A binder for this site on the glutamine amidotransferase domain-containing protein from a Marinimicrobia bacterium had to meet a chemically mixed surface. Its helices and loops set aromatic and small nonpolar side chains beside charged ones, so covering the former risked stripping water from the latter. All structures and outcomes described here came from computation, and none was measured in an experiment.

Target sequence: MKIGIISCGPGLKEVVKDYGHSSEWIPAIISHKDVEFSVVKVYNYEEVDFESADAWIITGSKYSVYEDIAWIHCLEKFVKELISRKKYILGICFGHQLLAKCLGGVVKKNPKGWELGSYNISLTNNGVKSKLFYDFLDSDIAYESHQDVVLKLPNDSLELAYTDKGNQSFSYLERIYGVQFHPEFSYDVTRRLMDIRLKNGVKIDNNELLQADNACNILNNFIDIVKEGVLNE

Starting minibinder, 75 residues: ILAQLRALLDEVERMSAEAAAAGNDGDDDDNADEVLEIRNTFQYIQKLDPNSGEFAELVGIFLKAAARRIRRILQ

The binder faced the target with its second and third helices. Each trial was built on and compared with the reference, meaning the best design up to that point, and its substitutions were carried forward only if it scored higher.

## Trial 1: Asn40Trp

Asn40, on the binder's second helix, only grazed target Tyr45. With Asn40Trp, the design scored below the reference. No reliable binding arrangement was predicted, perhaps because the large, rigid indole was hard to accommodate there.

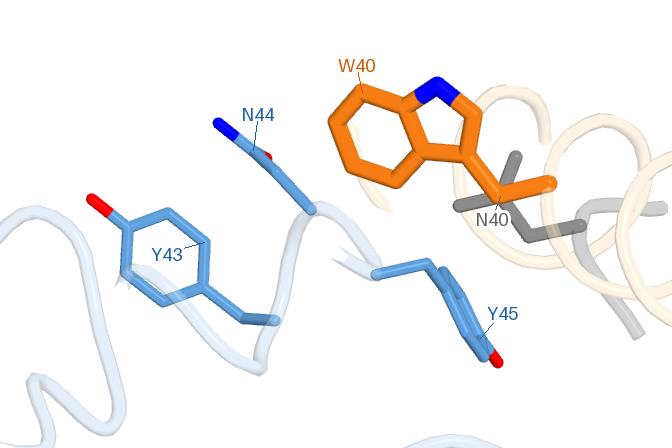
Asn40Trp beside target Tyr43, Asn44 and Tyr45, with the old side chain in gray, the new one in orange and target residues in blue. Here and below, any dashes link polar atoms that lie close in one sampled model; a bond that most other predictions lack is treated as absent in the text.

## Trial 2: Ala65Phe

Ala65Phe enlarged a third-helix residue that lay at the edge of contact with target Asp68. The variant scored below the reference and could not be placed with confidence. A phenyl ring may have crowded the carboxylate while offering it no polar partner.

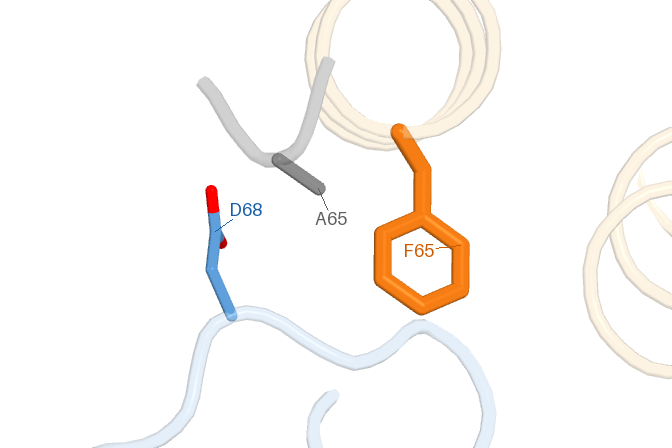
Ala65Phe next to target Asp68.

## Trial 3: Asp33Ala, Asn40Met, Leu58Lys

Binder Asp33 formed a salt bridge with target Lys62, Asn40 brushed target Tyr45, and Leu58 rested against target Ala70 and His73. Together, Asp33Ala, Asn40Met and Leu58Lys scored far below the reference, leaving the binding geometry uncertain. Losing an ion pair and putting a charge into a packed position were both plausible costs, but their effects could not be separated.

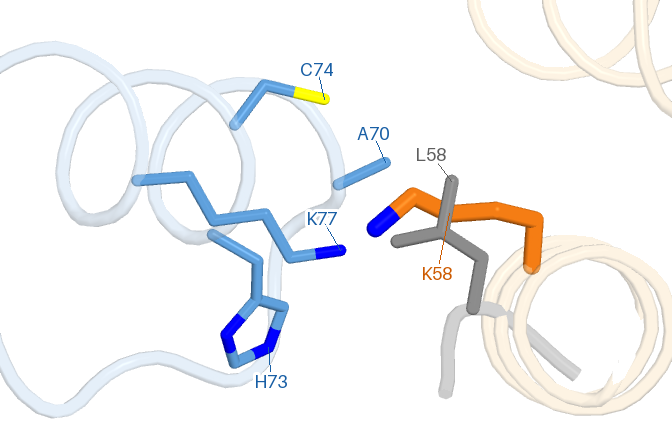
Leu58Lys among target Ala70, His73, Cys74 and Lys77.

## Trial 4: Asp33Leu, Lys64Gln, Arg68Gln

Asp33Leu, Lys64Gln and Arg68Gln each removed a charge. Binder Asp33 had paired with target Lys62, while target Asp68 had lain against binder Lys64 and formed a salt bridge with binder Arg68. The combination scored below the reference. No dependable complex emerged, possibly because neutral side chains complemented those target charges less well.

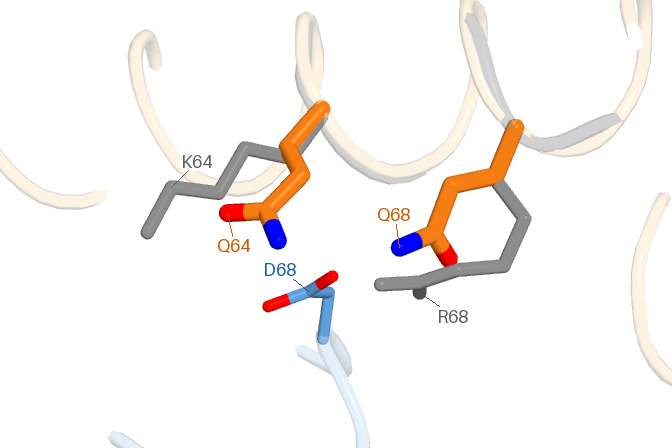
Lys64Gln and Arg68Gln near target Asp68, with the variant superimposed on the earlier design's pose.

## Trial 5: Tyr44Phe, Glu54Arg, Ile61Val

Binder Tyr44 leaned on target Tyr45 and Cys74, Glu54 skimmed target Cys74 and Lys77, and Ile61 sat against target Asp68, Ile69 and His73. The design carrying Tyr44Phe, Glu54Arg and Ile61Val scored far below the reference, and its placement was unresolved. Repulsion between the new arginine and target Lys77 may have contributed, as may the lost hydroxyl or the smaller side chain at position 61.

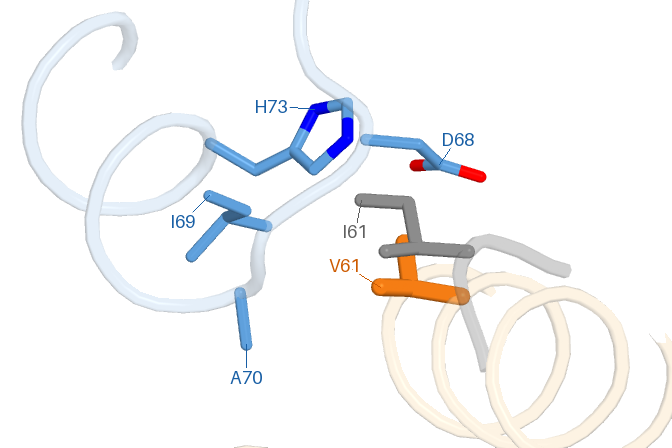
Ile61Val with target Asp68, Ile69, Ala70 and His73.

## Trial 6: Glu37Lys, Leu58Phe, Ala65Ser

This trial combined Glu37Lys, Leu58Phe and Ala65Ser. Binder Glu37 had contacted target Ile69, Leu58 had covered target Ala70 and His73, and Ala65 had just reached target Asp68. The result scored far below the reference. With no trustworthy structure, the charge reversal, the bulkier ring and the added hydroxyl all remained possible causes.

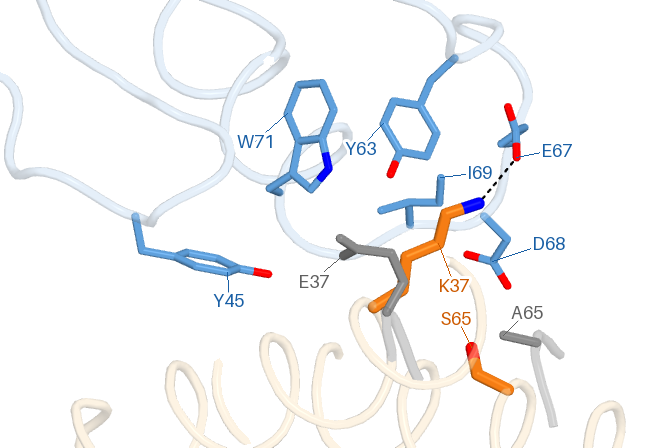
Glu37Lys and Ala65Ser near target Tyr63, Asp68, Ile69 and Trp71.

## Trial 7: Ile61Arg

Ile61Arg replaced the branched hydrocarbon lying against target Asp68, Ile69 and His73. It scored above the reference and was carried forward. Arg61 formed a salt bridge with target Asp68, lay along target Ala70 and His73, and hydrogen-bonded to that histidine.

Elsewhere, binder Asp33 settled against target Lys62 and Leu58 reached target Cys74. Binder Thr41 lost contact with target Ala70, Tyr44 left target Cys74, and Glu57 gave up a hydrogen bond to target His73. The gain could have come from the new polar interactions, from removing the branched isoleucine, or from both.

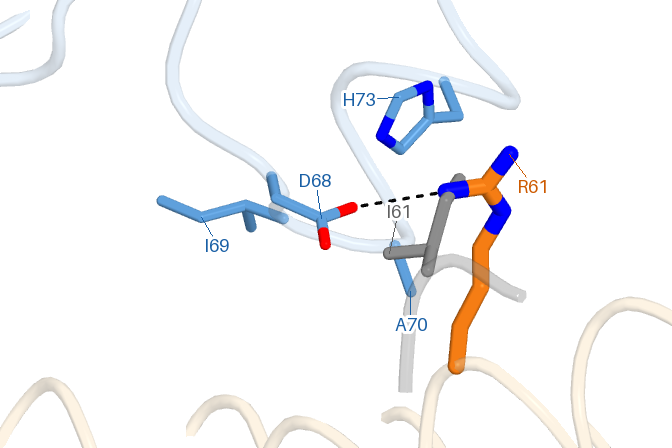
Ile61Arg with target Asp68, Ile69, Ala70 and His73.

## Trial 8: Asp30Tyr, Tyr44Val, Glu54Ile

In the new reference, binder Asp30 formed an ion pair with target Lys62, Tyr44 lay against target Tyr45, and Glu54 grazed target Cys74. Introducing Asp30Tyr, Tyr44Val and Glu54Ile gave a design that scored far below it. No convincing arrangement was found, perhaps because a salt bridge and an aromatic contact had been removed together.

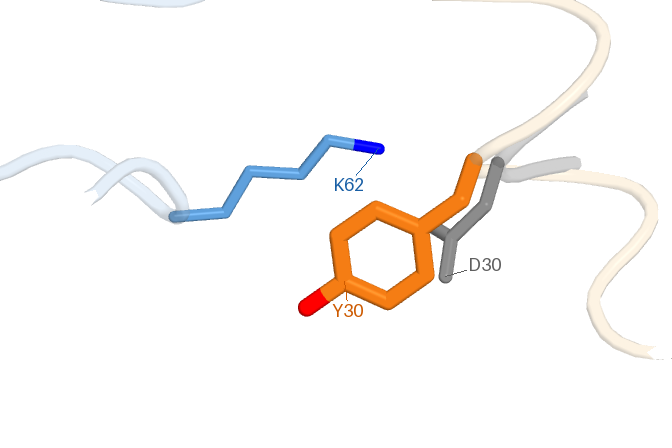
Asp30Tyr near target Lys62, with the variant overlaid on the earlier design's pose.

## Trial 9: Asp33Glu

Asp33Glu added a methylene to the acid that touched and paired with target Lys62. This design scored far below the reference. Glu33 nevertheless kept both the packing and the salt bridge, and added a hydrogen bond to target Tyr63. The contacts did not explain the drop.

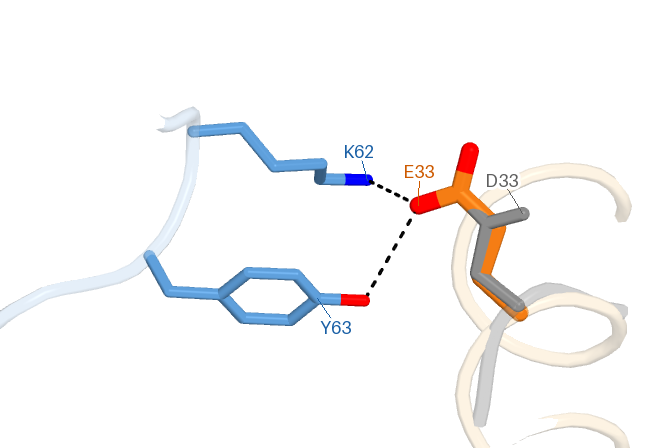
Asp33Glu beside target Lys62 and Tyr63.

## Trial 10: Lys64Arg

Binder Lys64 by now formed a salt bridge with target Asp68. Lys64Arg scored above the reference and took its place. The arginine kept the bridge and also packed against the aspartate, suggesting that its broad guanidinium group fitted better than lysine's amine. Binder Asp29, Thr41 and Glu57 gained packing with target Lys13, Ala70 and His73, respectively, although Glu57 lost its salt bridge to target Lys77.

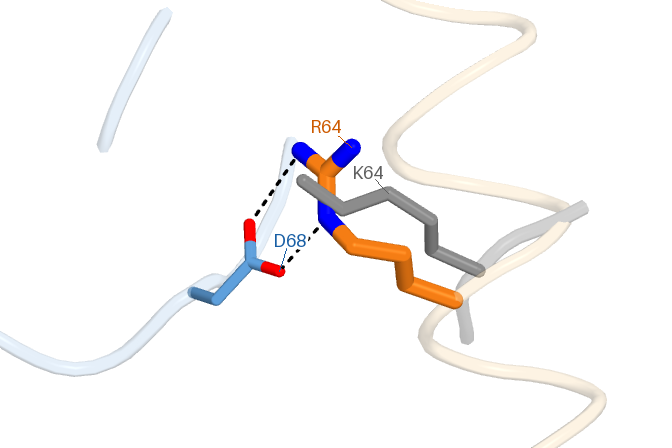
Lys64Arg next to target Asp68.

## Trial 11: Arg68Lys

Binder Arg68 held target Asp68 through a salt bridge and a hydrogen bond to its backbone. After Arg68Lys, the design scored far below the reference and had no well-defined binding mode. Positive charge alone was apparently insufficient, and the shorter lysine probably could not engage side chain and backbone together.

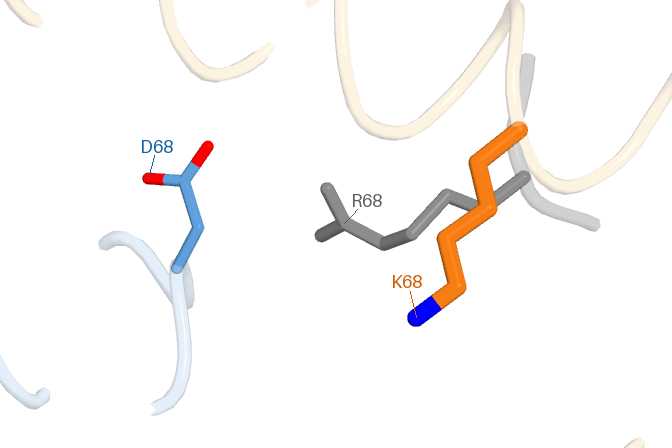
Binder Arg68Lys next to target Asp68.

## Trial 12: Asp33Glu, Glu37Thr, Asn40Lys

Asp33Glu, Glu37Thr and Asn40Lys altered successive turns of the second helix. Binder Asp33 had paired with target Lys62, while Glu37 and Asn40 had rested on target Ile69 and Tyr45, respectively. The set scored above the reference, and all three were retained.

Glu33 bridged to target Lys62, packed against target Pro10 and Tyr63, and hydrogen-bonded to that tyrosine. Thr37 only skirted target Tyr63, Ile69 and Trp71. Lys40 lay across target Asn44 and Tyr45, with a hydrogen bond to the asparagine. Since Asp33Glu alone had scored far below an earlier reference, its effect seemed to depend on context, whether the two accompanying substitutions or the Arg64 acquired in between.

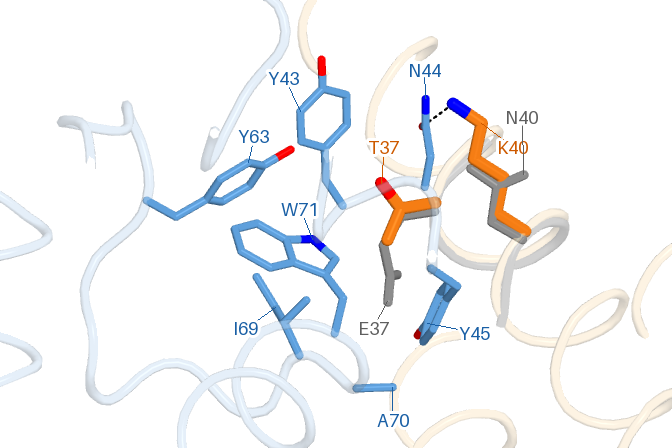
Asn40Lys and Glu37Thr among target Asn44, Tyr45, Tyr63, Ile69 and Trp71.

## Trial 13: Asp28Pro, Lys40Leu, Arg61Ala

Binder Asp28 had no persistent target contact, Lys40 engaged target Asn44 and Tyr45, and Arg61 spanned target Asp68, Ala70 and His73. With Asp28Pro, Lys40Leu and Arg61Ala, the variant scored above the reference and replaced it.

Pro28 also made no lasting contact. Leu40 preserved the packing on target Asn44 and Tyr45 without the hydrogen bond, and Ala61 touched only target Ala70. Binder Glu57 regained its salt bridge to target Lys77 and left target His73. Arg61 may have been dispensable once binder Arg64 and Arg68 both served target Asp68, and leucine may have suited the tyrosine ring, but no single substitution could be credited.

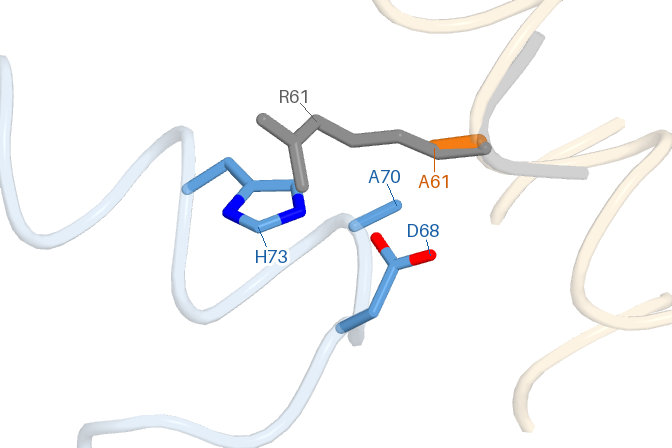
Arg61Ala with target Asp68, Ala70 and His73.

## Trial 14: Arg64Leu

Arg64Leu put a hydrocarbon in place of an arginine that lay against and paired with target Asp68. The design scored far below the reference. Leu64 hardly reached the aspartate, and binder Arg68 lost its own salt bridge to it, suggesting that the two arginines worked as a unit.

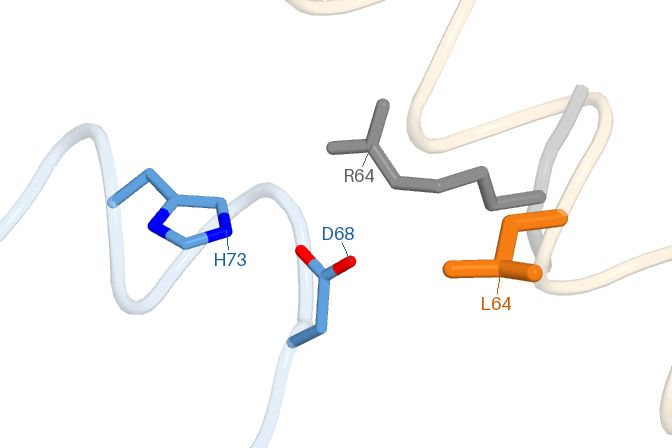
Arg64Leu near target Asp68 and His73.

## Trial 15: Leu40Tyr, Glu54Gln, Glu57Asp

Binder Leu40 covered target Asn44 and Tyr45, Glu54 brushed target Cys74, and Glu57 paired with target Lys77. Leu40Tyr, Glu54Gln and Glu57Asp jointly scored below the reference. Each new residue kept its predecessor's interactions, so the contacts left the decline unexplained.

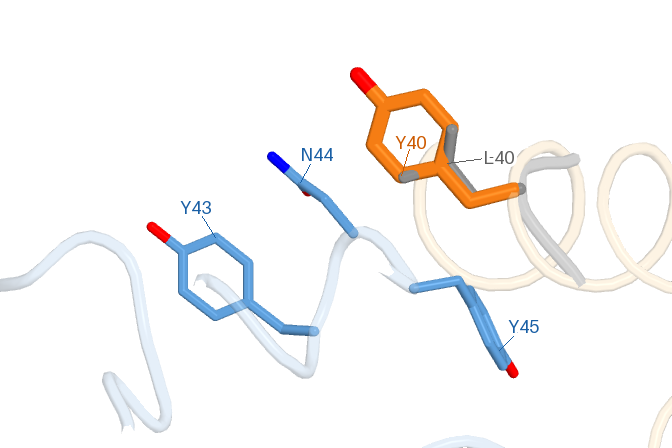
Leu40Tyr beside target Tyr43, Asn44 and Tyr45.

## Trial 16: Glu54Asp

Glu54Asp shortened an acid in marginal contact with target Cys74. It scored about level with the reference and was not kept. Asp54 gained a salt bridge to target Lys77, which perhaps added little because binder Glu57 already paired with that lysine.

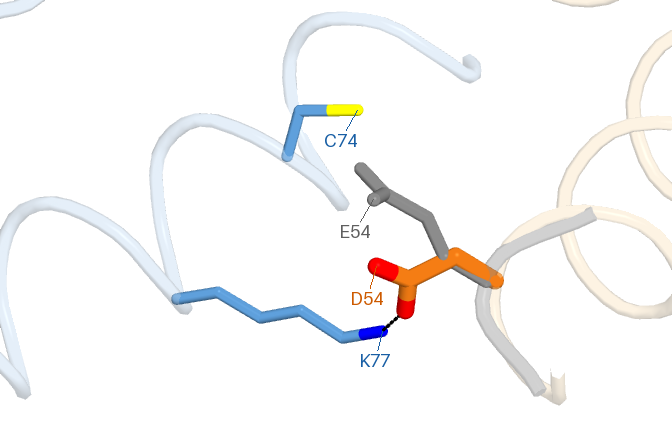
Glu54Asp near target Cys74 and Lys77.

## Trial 17: Arg68Ile

Arg68Ile replaced the binder arginine that engaged both the carboxylate and the backbone of target Asp68. The variant scored below the reference. Ile68 made no consistent target contact, as might be expected of a short nonpolar side chain unable to reproduce either interaction.

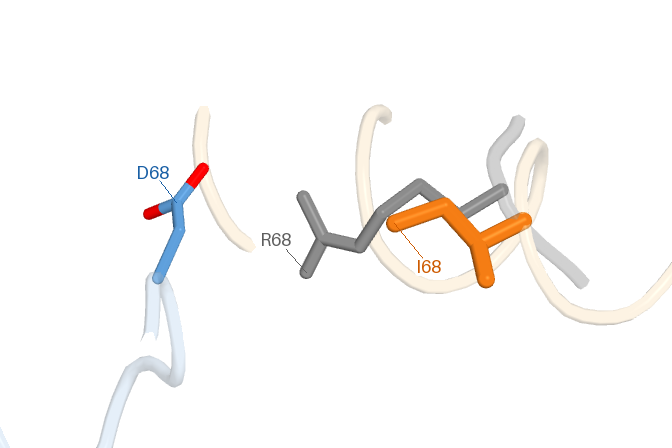
Binder Arg68Ile next to target Asp68.

## The resulting design

The best design overall came from trial 13 and scored far above the start, with a confidently predicted interface. Relative to the start, it carried Asp28Pro, Asp33Glu, Glu37Thr, Asn40Leu, Ile61Ala and Lys64Arg.

Final sequence: ILAQLRALLDEVERMSAEAAAAGNDGDPDDNAEEVLTIRLTFQYIQKLDPNSGEFAELVGAFLRAAARRIRRILQ

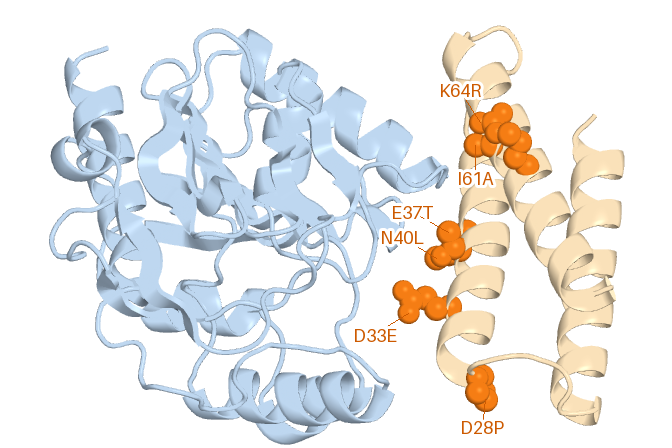
The whole final complex, with the target in pale blue, the binder in pale orange and side chains that differ from the start as orange spheres.

The predictions most clearly favored arginines at binder positions 64 and 68, both directed at target Asp68. Lysine and a nonpolar residue each scored below arginine at either position. In the favored design, binder acids also met the target's lysines: Asp29 paired with Lys13, Asp30 and Glu33 with Lys62, and Glu57 with Lys77.

Between these charges, the predictions favored uncharged packing, although the evidence came mostly from combined substitutions and modelled contacts. Binder Leu40, Thr41 and Tyr44 gathered around target Tyr45, with the threonine supplying a hydrogen bond, while Leu58 and Ala61 covered target Ala70. Position 61 also accommodated arginine.

The predictions disfavored large aromatic residues at binder positions 40 and 65, along with combinations that replaced Tyr44 or Leu58 or removed an acid facing target Lys62. They did not reliably reward an extra hydrogen bond or salt bridge, and they favored glutamate at position 33 only in the company of other substitutions.